# A minibinder against a UPF0102 protein

The target is the UPF0102 protein UX39_C0002G0045 from Candidatus Magasanikbacteria, or possibly one domain of it.

Target sequence: MAQGGNTKLTLGRWGEEQAAHYIRGLGFNVLERNFFARVGELDIVAQRHGVLNFFEVKTRRNASHGTHESVTAGKRHRFACAVRVYLQRRRVPHDHPCQCGVITVVGFPGGPCAITLWYLSTFDLTWF

Starting binder, 75 residues: DVEWEVTLEGRTPEEEGLSITVRRKPSGVHAIARRGDRELFVLFIPRSNRAYASRLENARTVREVLDVFREVKNQ

Folding the sequences together gives this model.
């Protein structure tokens, strides 16, 4: 049985573990991680209250360079395509409720970290 | 296992309809933002992140919570 005794987590893998742990505490059932398609990838697929959620996980060590925007239209397009591939391959009914979001983890192993989860389809994000 | 919680309501026209529930748990401080029935974001600051946890615990307005959220999200 392979234990993680000699396995070291990259920052990204650590961040994904933190994200998965955190959303389980929010009542999400994590269905899949690291789903890969030719057009893109999905870091976490999870379900809660009958809604299927697709999360991208972004991990950073620290704040702060003055860069304020990080998401491009191309990146969002590839994410949406990966969702469509997932729905097709897993035979998810076309009327099943779905939602996309981003989880940001700021920190590193052994240090303090902060986590956000926010949904991509909300108009209210302009308030932030 | 929630130690305490408070719900902050938006006060300005820009914040209309926004409510944020801040919860202290043994693991850290949790904020959930909603507009009506719609969940907008969740913010979690572990107890070990003392600076952000303190700011979130001491927030008295939705603006103060939003500032922490923006710093964490946009960094």
């Amino acid at each position: 049985m392979a234990q993680g005794g000699n396995t070291k987590l990259t920052l990204g893998r650590w961040g994904e573990e933190q994200a998965a742990h955190y959303i389980r505490g929010l009542g999400f059932n994590v269905l899949e991680r690291n789903f890969f398609a030719r057009v893109g990838e999905l870091d976490i697929v999870a379900q809660r209250h009958g809604v299927l959620n697709f999360f991208e996980v972004k991990t950073r060590r620290n704040a702060s360079h003055g860069t304020h925007e990080s998401v491009t239209a191309g990146k969002r397009h590839r994410f949406a395509c990966a969702v469509r591939v997932y729905l097709q391959r897993r035979r998810v009914p076309h009327d099943h409720p779905c939602q996309c979001g981003v989880i940001t983890v700021v920190g590193f192993p052994g240090g303090p970290c902060a986590i956000t989860l926010w949904y991509l389809s909300t108009f209210d994000l302009t308030w932030f | 296992d929630v130690e305490w919680e408070v719900t902050l309501e938006g006060r300005t026209p820009e914040e209309e309809g926004l409510s944020i529930t801040v919860r202290r748990k043994p693991s850290g401080v949790h904020a959930i933002a909603r507009r009506g029935d719609r969940e907008l974001f969740v913010l979690f600051i572990p107890r070990s992140n003392r600076a952000y946890a303190s700011r979130l615990e001491n927030a008295r307005t939705v603006r103060e919570v939003l500032d922490v959220f923006r710093e964490v999200k946009n960094q």

The site centres on the target strand from Cys113 to Tyr119, with helical Tyr22 and Leu26 nearby. The binder's strand 4 pairs with that strand, while its helix 2 lies against the target's Thr116, Trp118 and Phe128.

All structures and binding outcomes here are computational estimates, and none has been measured. Each round mutates the binder and compares the result with the reference, the best design so far.

## Along strand 4

Q: Round 1 makes E39D, L40F, L43S and R70H. What happens?

A: The variant badly underperforms the starting design in silico and cannot be placed reliably. Originally, binder Glu39 engages target Arg48 and Tyr119, Leu40 touches target Thr122, and Arg70 hydrogen-bonds to the backbone of target Trp127 and Phe128. Leu43 hardly meets the target. No single mutation can be blamed.

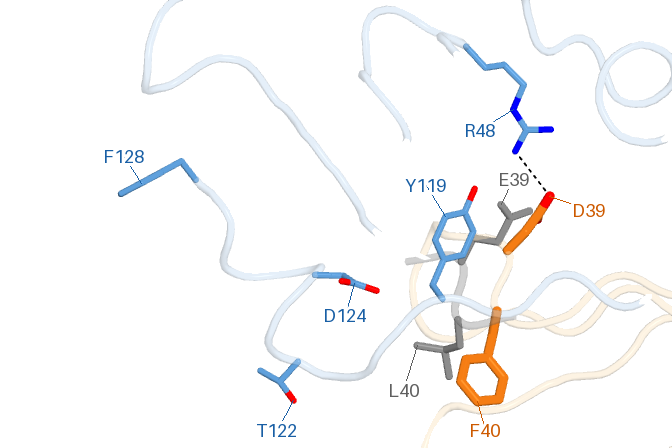
L40F and E39D near target Arg48, Tyr119 and Thr122, with old side chains gray, new ones orange and target residues blue. Only one of the repeated predictions is pictured each time, with dashes for its possible hydrogen bonds; some don't hold up in repeat predictions, and the text doesn't count them.

Q: Round 2 tries L43Y alone. How does it compare?

A: It underperforms by a wide margin in silico, with no dependable binding mode. Binder Leu43 only grazes target Tyr22, Ile115 and Thr116, so lost contacts explain little. Leucine's size and shape may instead support the binder's own fold.

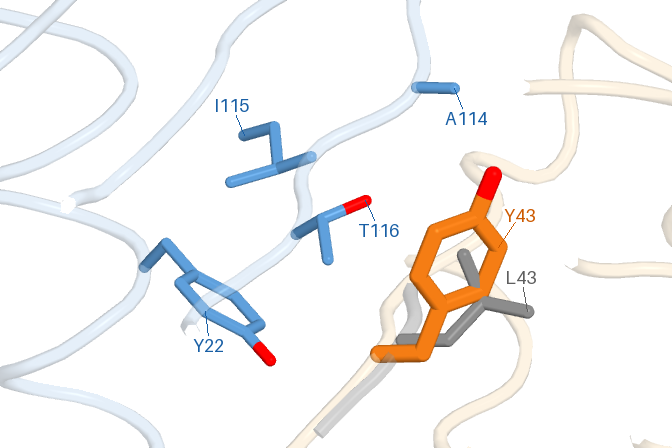
L43Y beside target Tyr22, Ile115 and Thr116.

Q: What follows from F41Y and V42K in round 3?

A: The pair greatly underperforms in silico, leaving the complex uncertain. In the reference, binder Phe41 rests against target Trp118 and Phe128, and Val42 against target Tyr22. A hydroxyl or a long, charged side chain may suit these largely nonpolar surroundings poorly.

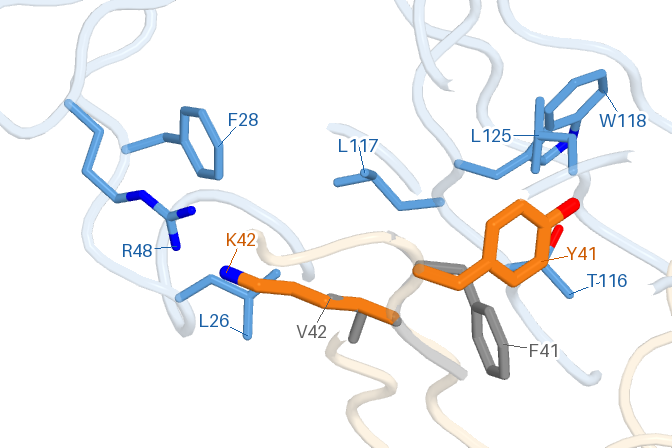
V42K and F41Y, overlaid on the earlier pose, near target Leu26, Leu117 and Trp118.

## The loops and helix 2

Q: Round 4 changes two loops with E15A and S48N. What is the result?

A: This design outperforms the start in silico and becomes the reference. Binder Asn48 sits against target Pro112, which serine only brushed, while Ala15 gives up a marginal contact with target Trp127. Binder Asn49 gains a hydrogen bond to the target's Cys113 backbone, and Asn74 reaches target Arg60. A better-seated loop is plausible, though neither mutation is tested alone.

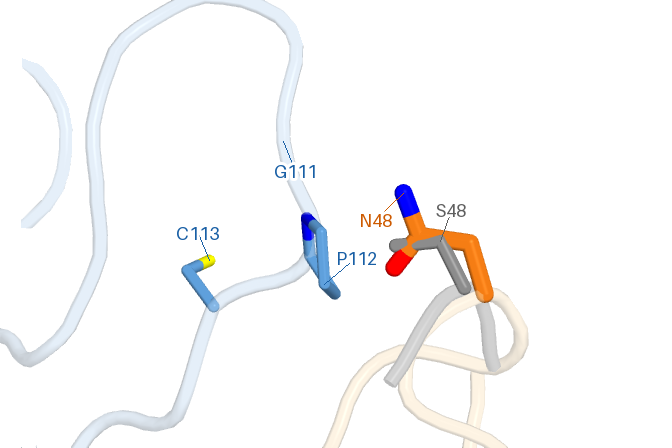
S48N beside target Gly111, Pro112 and Cys113.

Q: How do L18M and F69L fare in round 5?

A: They underperform heavily in silico. Binder position 18 has no lasting target contact either way. Leu69 keeps phenylalanine's contacts with target Thr116 and Trp118 but misses Phe128, as binder Phe41 now does too. Thinner packing may contribute, but a loop effect cannot be excluded.

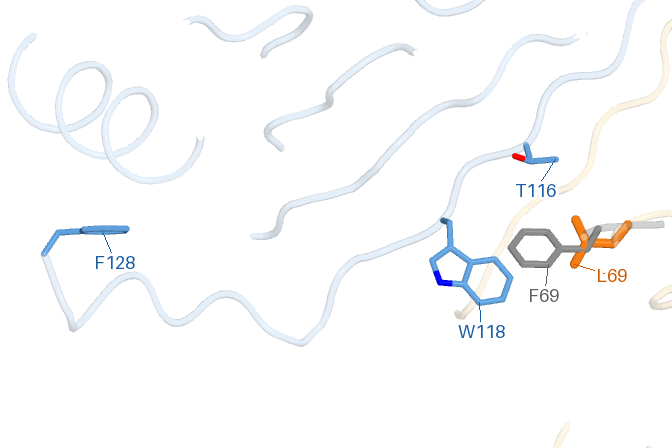
F69L with target Thr116, Trp118 and Phe128.

Q: Round 6 pairs L18I with L40R. Where does it land?

A: It underperforms severely in silico, and its placement is unresolved. Binder Leu18 is away from the interface, whereas Leu40 touches target Thr122 and pairs through its backbone with Tyr119. Arginine's length and charge might disturb that pairing.

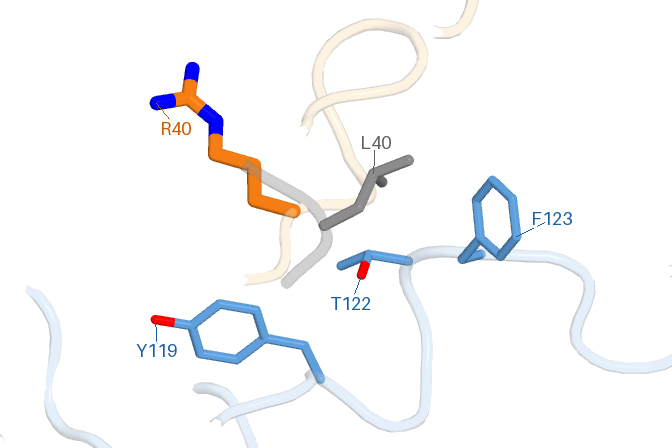
L40R, overlaid on the earlier pose, near target Tyr119, Thr122 and Phe123.

Q: What do E39D, L66W, R70I and K73V do in round 7?

A: Together they underperform markedly in silico. Binder Asp39 keeps the salt bridge to target Arg48 but loses the Tyr119 hydrogen bond. Trp66 adds contact with target Trp127, and Val73 with target Thr116. However, binder positions 41, 69 and 70 all leave target Phe128. Extra hydrophobic contacts evidently do not guarantee a better fit.

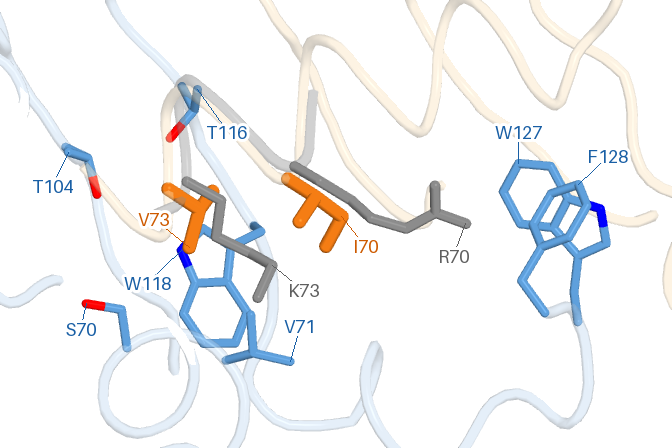
K73V and R70I near target Thr116, Trp118 and Phe128.

Q: Round 8 brings E14Y, L18G, N49I and V72S. With what effect?

A: In silico the variant underperforms sharply, yielding no trustworthy complex. Isoleucine lacks the amide of binder Asn49, which hydrogen-bonds to target Cys113, and serine offers less nonpolar surface than Val72 to target Ala114 and Thr116. Binder positions 14 and 18 have little or no target contact, although glycine could loosen their loop.

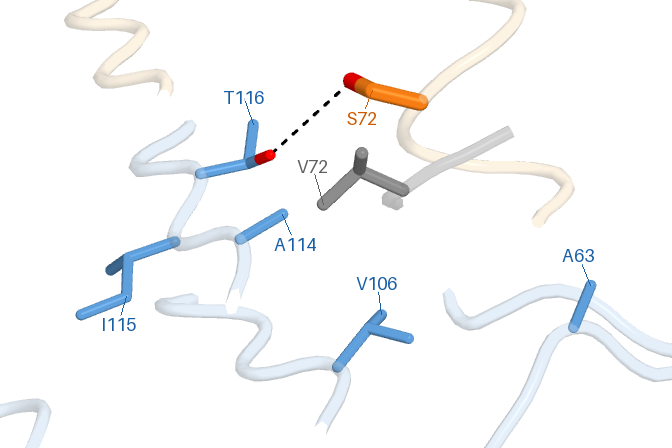
V72S near target Ala114 and Thr116.

Q: What comes of L40S, N48L, F69Y and E71W in round 9?

A: The set substantially underperforms in silico, without a credible docking arrangement. It alters the binder residues facing target Thr122 (Leu40), Pro112 (Asn48) and Trp118 (Phe69), and puts a bulky ring at peripheral Glu71. Their effects cannot be separated.

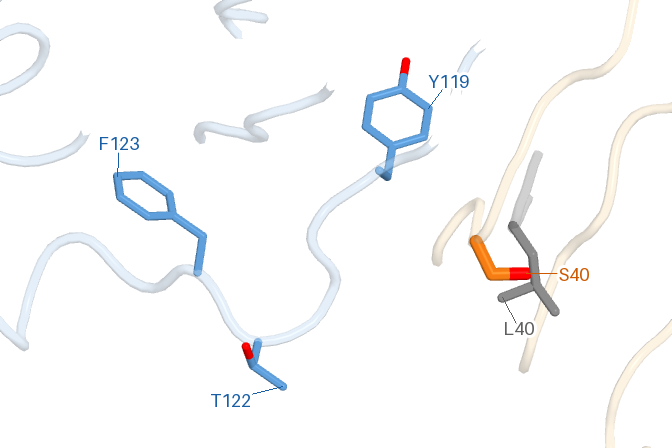
L40S near target Tyr119, Thr122 and Phe123.

## Strand 4 and its neighbours

Q: Round 10 makes only F44Q. How does it do?

A: Gln44 underperforms by a long way in silico, and the binder adopts a different pose. Binder Phe44 lies against target Tyr22 and pairs through its backbone with Ile115. Glutamine loses the Tyr22 contact and pairs with Cys113 instead. The aromatic ring probably helps hold the strands in register.

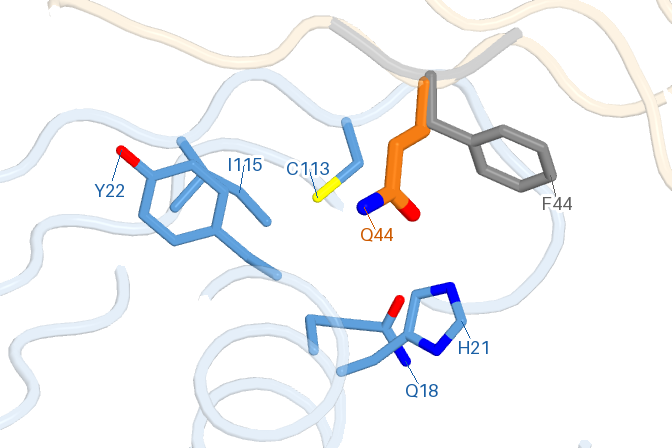
F44Q, with the old binder overlaid on the new pose, near target Tyr22, Cys113 and Ile115.

Q: How does round 11 turn out, with R38D, E39Y, V42Q and R70V?

A: It strongly underperforms in silico, and no clear pose emerges. The mutations replace the binder side chains meeting target Thr122, Arg48, Leu26 and Phe128, respectively. Glutamine also lacks the β-branching of Val42, which generally favors strands, but that is only one possible cause.

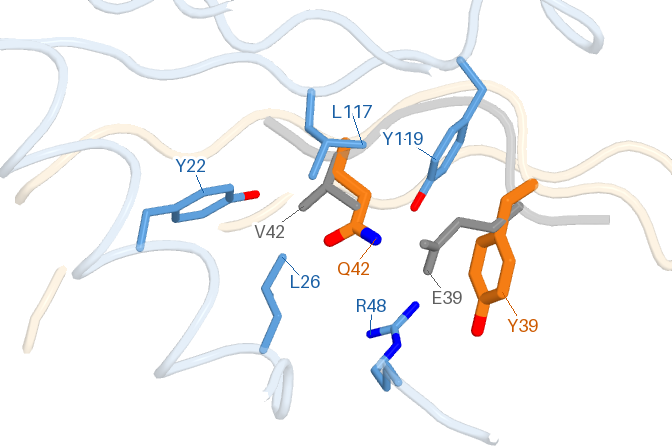
V42Q and E39Y near target Tyr22, Leu26, Arg48 and Tyr119.

Q: What does E39Q alone do in round 12?

A: It roughly matches the reference in silico and is not kept. Binder Gln39 loses the salt bridge to target Arg48 and the hydrogen bond to Tyr119, and binder Asn74 leaves target Arg60. Those contacts appear dispensable, perhaps because exposed polar groups interact about as well with water.

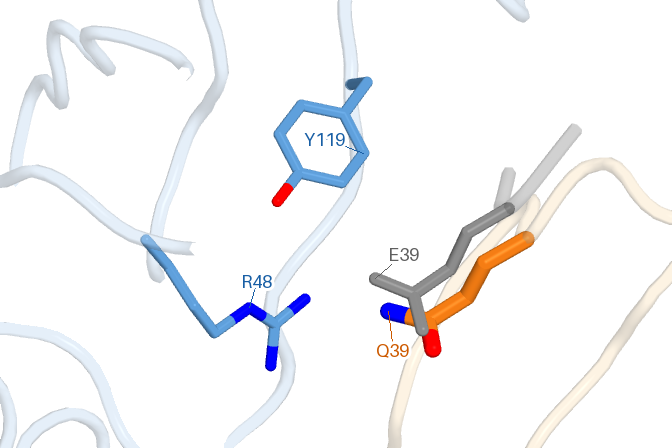
E39Q beside target Arg48 and Tyr119.

Q: Round 13 combines L18Q, L43F, L66F and E71F. What is the outcome?

A: This combination underperforms drastically in silico, with its position on the target in doubt. Among the replaced binder residues, only Leu66 makes a firm contact, with target Phe128. Contacts say little here, though Phe43 may repeat the difficulty seen with Tyr43.

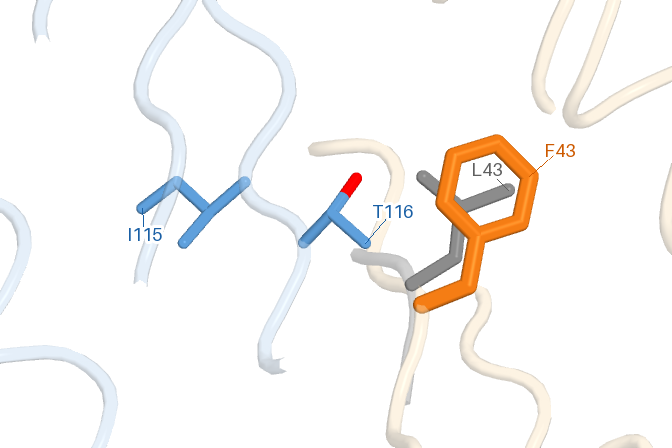
L43F near target Ile115 and Thr116.

Q: And L18N, R38E, L40F and F69D in round 14?

A: They also underperform greatly in silico, giving no reliable pose. Binder Arg38 and Leu40 both touch target Thr122 in the reference, while Leu18 has no stable partner. Asp69 would bring a charge toward target Trp118, potentially a costly one to bury.

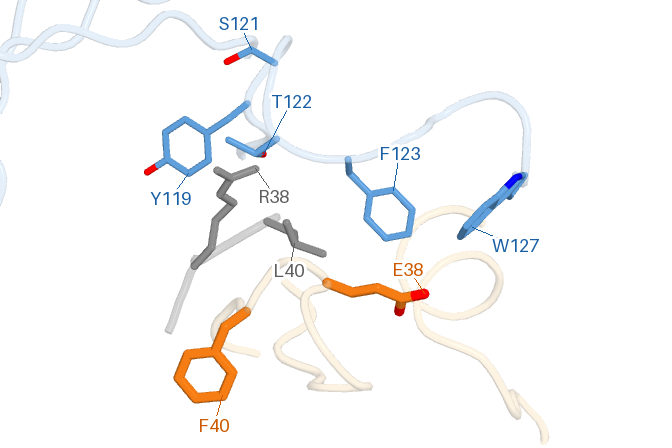
L40F and R38E, overlaid on the earlier pose, near target Tyr119, Thr122 and Trp127.

Q: Round 15 introduces E39I, N49F, F69Y and E71L. How do they perform?

A: The design underperforms by a large margin in silico, and the pose shifts. Binder Ile39 trades polar bonds for packing against target Phe28, Arg48 and Tyr119. Phe49 leaves target Pro112 and Cys113 for Val106 and Ala114, Tyr69 misses target Phe128, and Leu71 has no persistent contact. The new nonpolar contacts may come at the expense of the original alignment.

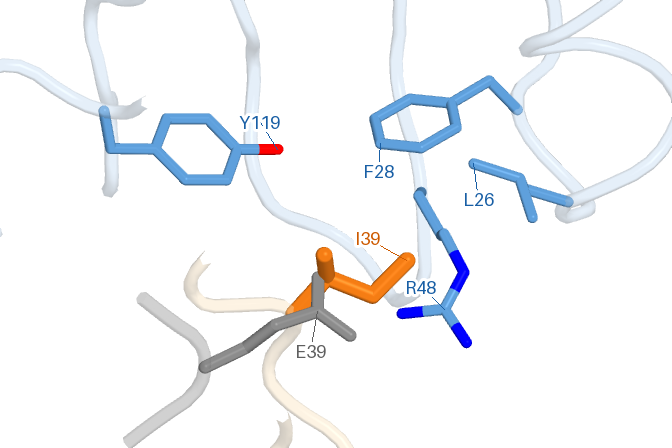
E39I among target Leu26, Phe28, Arg48 and Tyr119.

Q: What is the effect of V42T in round 16?

A: It outperforms the reference by a wide margin in silico and replaces it. Binder Thr42 keeps valine's backbone hydrogen bonds with target Thr116 and Leu117, and exchanges a Leu26 contact for a hydrogen bond to target Tyr22. Adding a hydroxyl while preserving the branched shape likely explains the gain, which comes even as binder Leu40 and Phe41 lose touch with target Thr122 and Phe128.

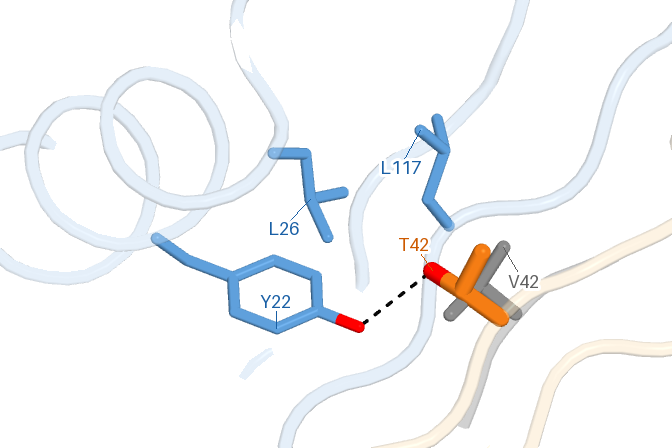
V42T with target Tyr22, Leu26 and Leu117.

Q: Round 17 applies P46A, E57H, R60K and F69H. How does it compare?

A: It outperforms the reference in silico, and all four mutations are kept. Unlike proline, binder Ala46 has a backbone NH, and it now pairs with target Cys113. His69 gives up packing on target Trp118 but hydrogen-bonds to Thr116. Binder Asn48 moves from target Pro112 to bond with the Gly111 backbone, while Asn49 loses its Cys113 bond. Binder positions 57 and 60 stay off the interface. Longer strand pairing and the histidine bond are plausible contributors, but neither is isolated.

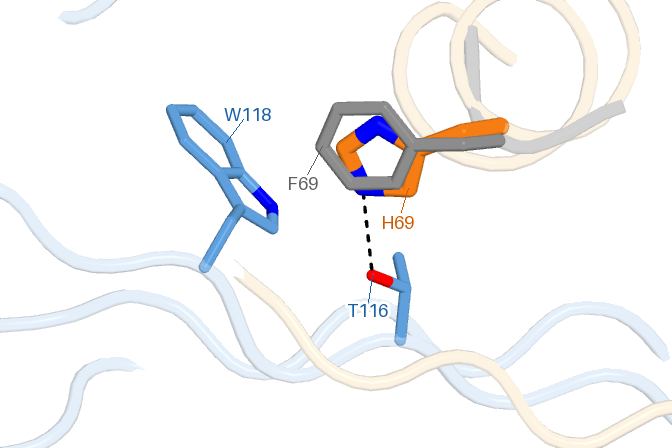
F69H beside target Thr116 and Trp118.

## What the target asks of a binder

The best design carries E15A, V42T, P46A, S48N, E57H, R60K and F69H. It far outperforms the start in silico, and its interface is predicted with confidence.

Final sequence: DVEWEVTLEGRTPEAEGLSITVRRKPSGVHAIARRGDRELFTLFIARNNRAYASRLHNAKTVREVLDVHREVKNQ

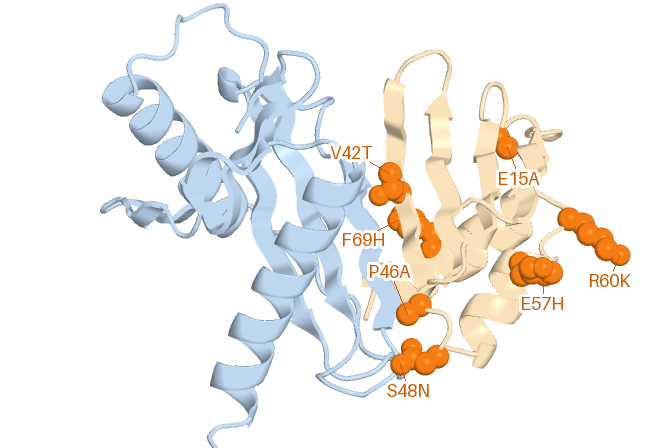
The whole final complex, with the target pale blue, the binder pale orange and side chains that differ from the start as orange spheres.

The predictions favor a binder strand whose positions 40, 42, 44 and 46 pair with the target backbone at Tyr119, Leu117, Ile115 and Cys113. The clearest side-chain preferences face target Tyr22: a small, branched hydrogen-bonding residue at binder position 42 and an aromatic ring at 44. Leucine is preferred at 43 despite its slight contact.

With less direct evidence, they favor binder Ala46, Asn48 and Asn49 by the target's Gly111–Cys113 stretch, His69 toward target Thr116, and binder Leu40, Phe41 and Val72 left in place. The charge at binder position 39 seems optional, and the final design makes no firm contact with target Phe128.

The predictions argue against glutamine at binder position 44 and tyrosine at 43. More tentatively, they disfavor long side chains at 42 and hydrophobic additions that displace the paired strand.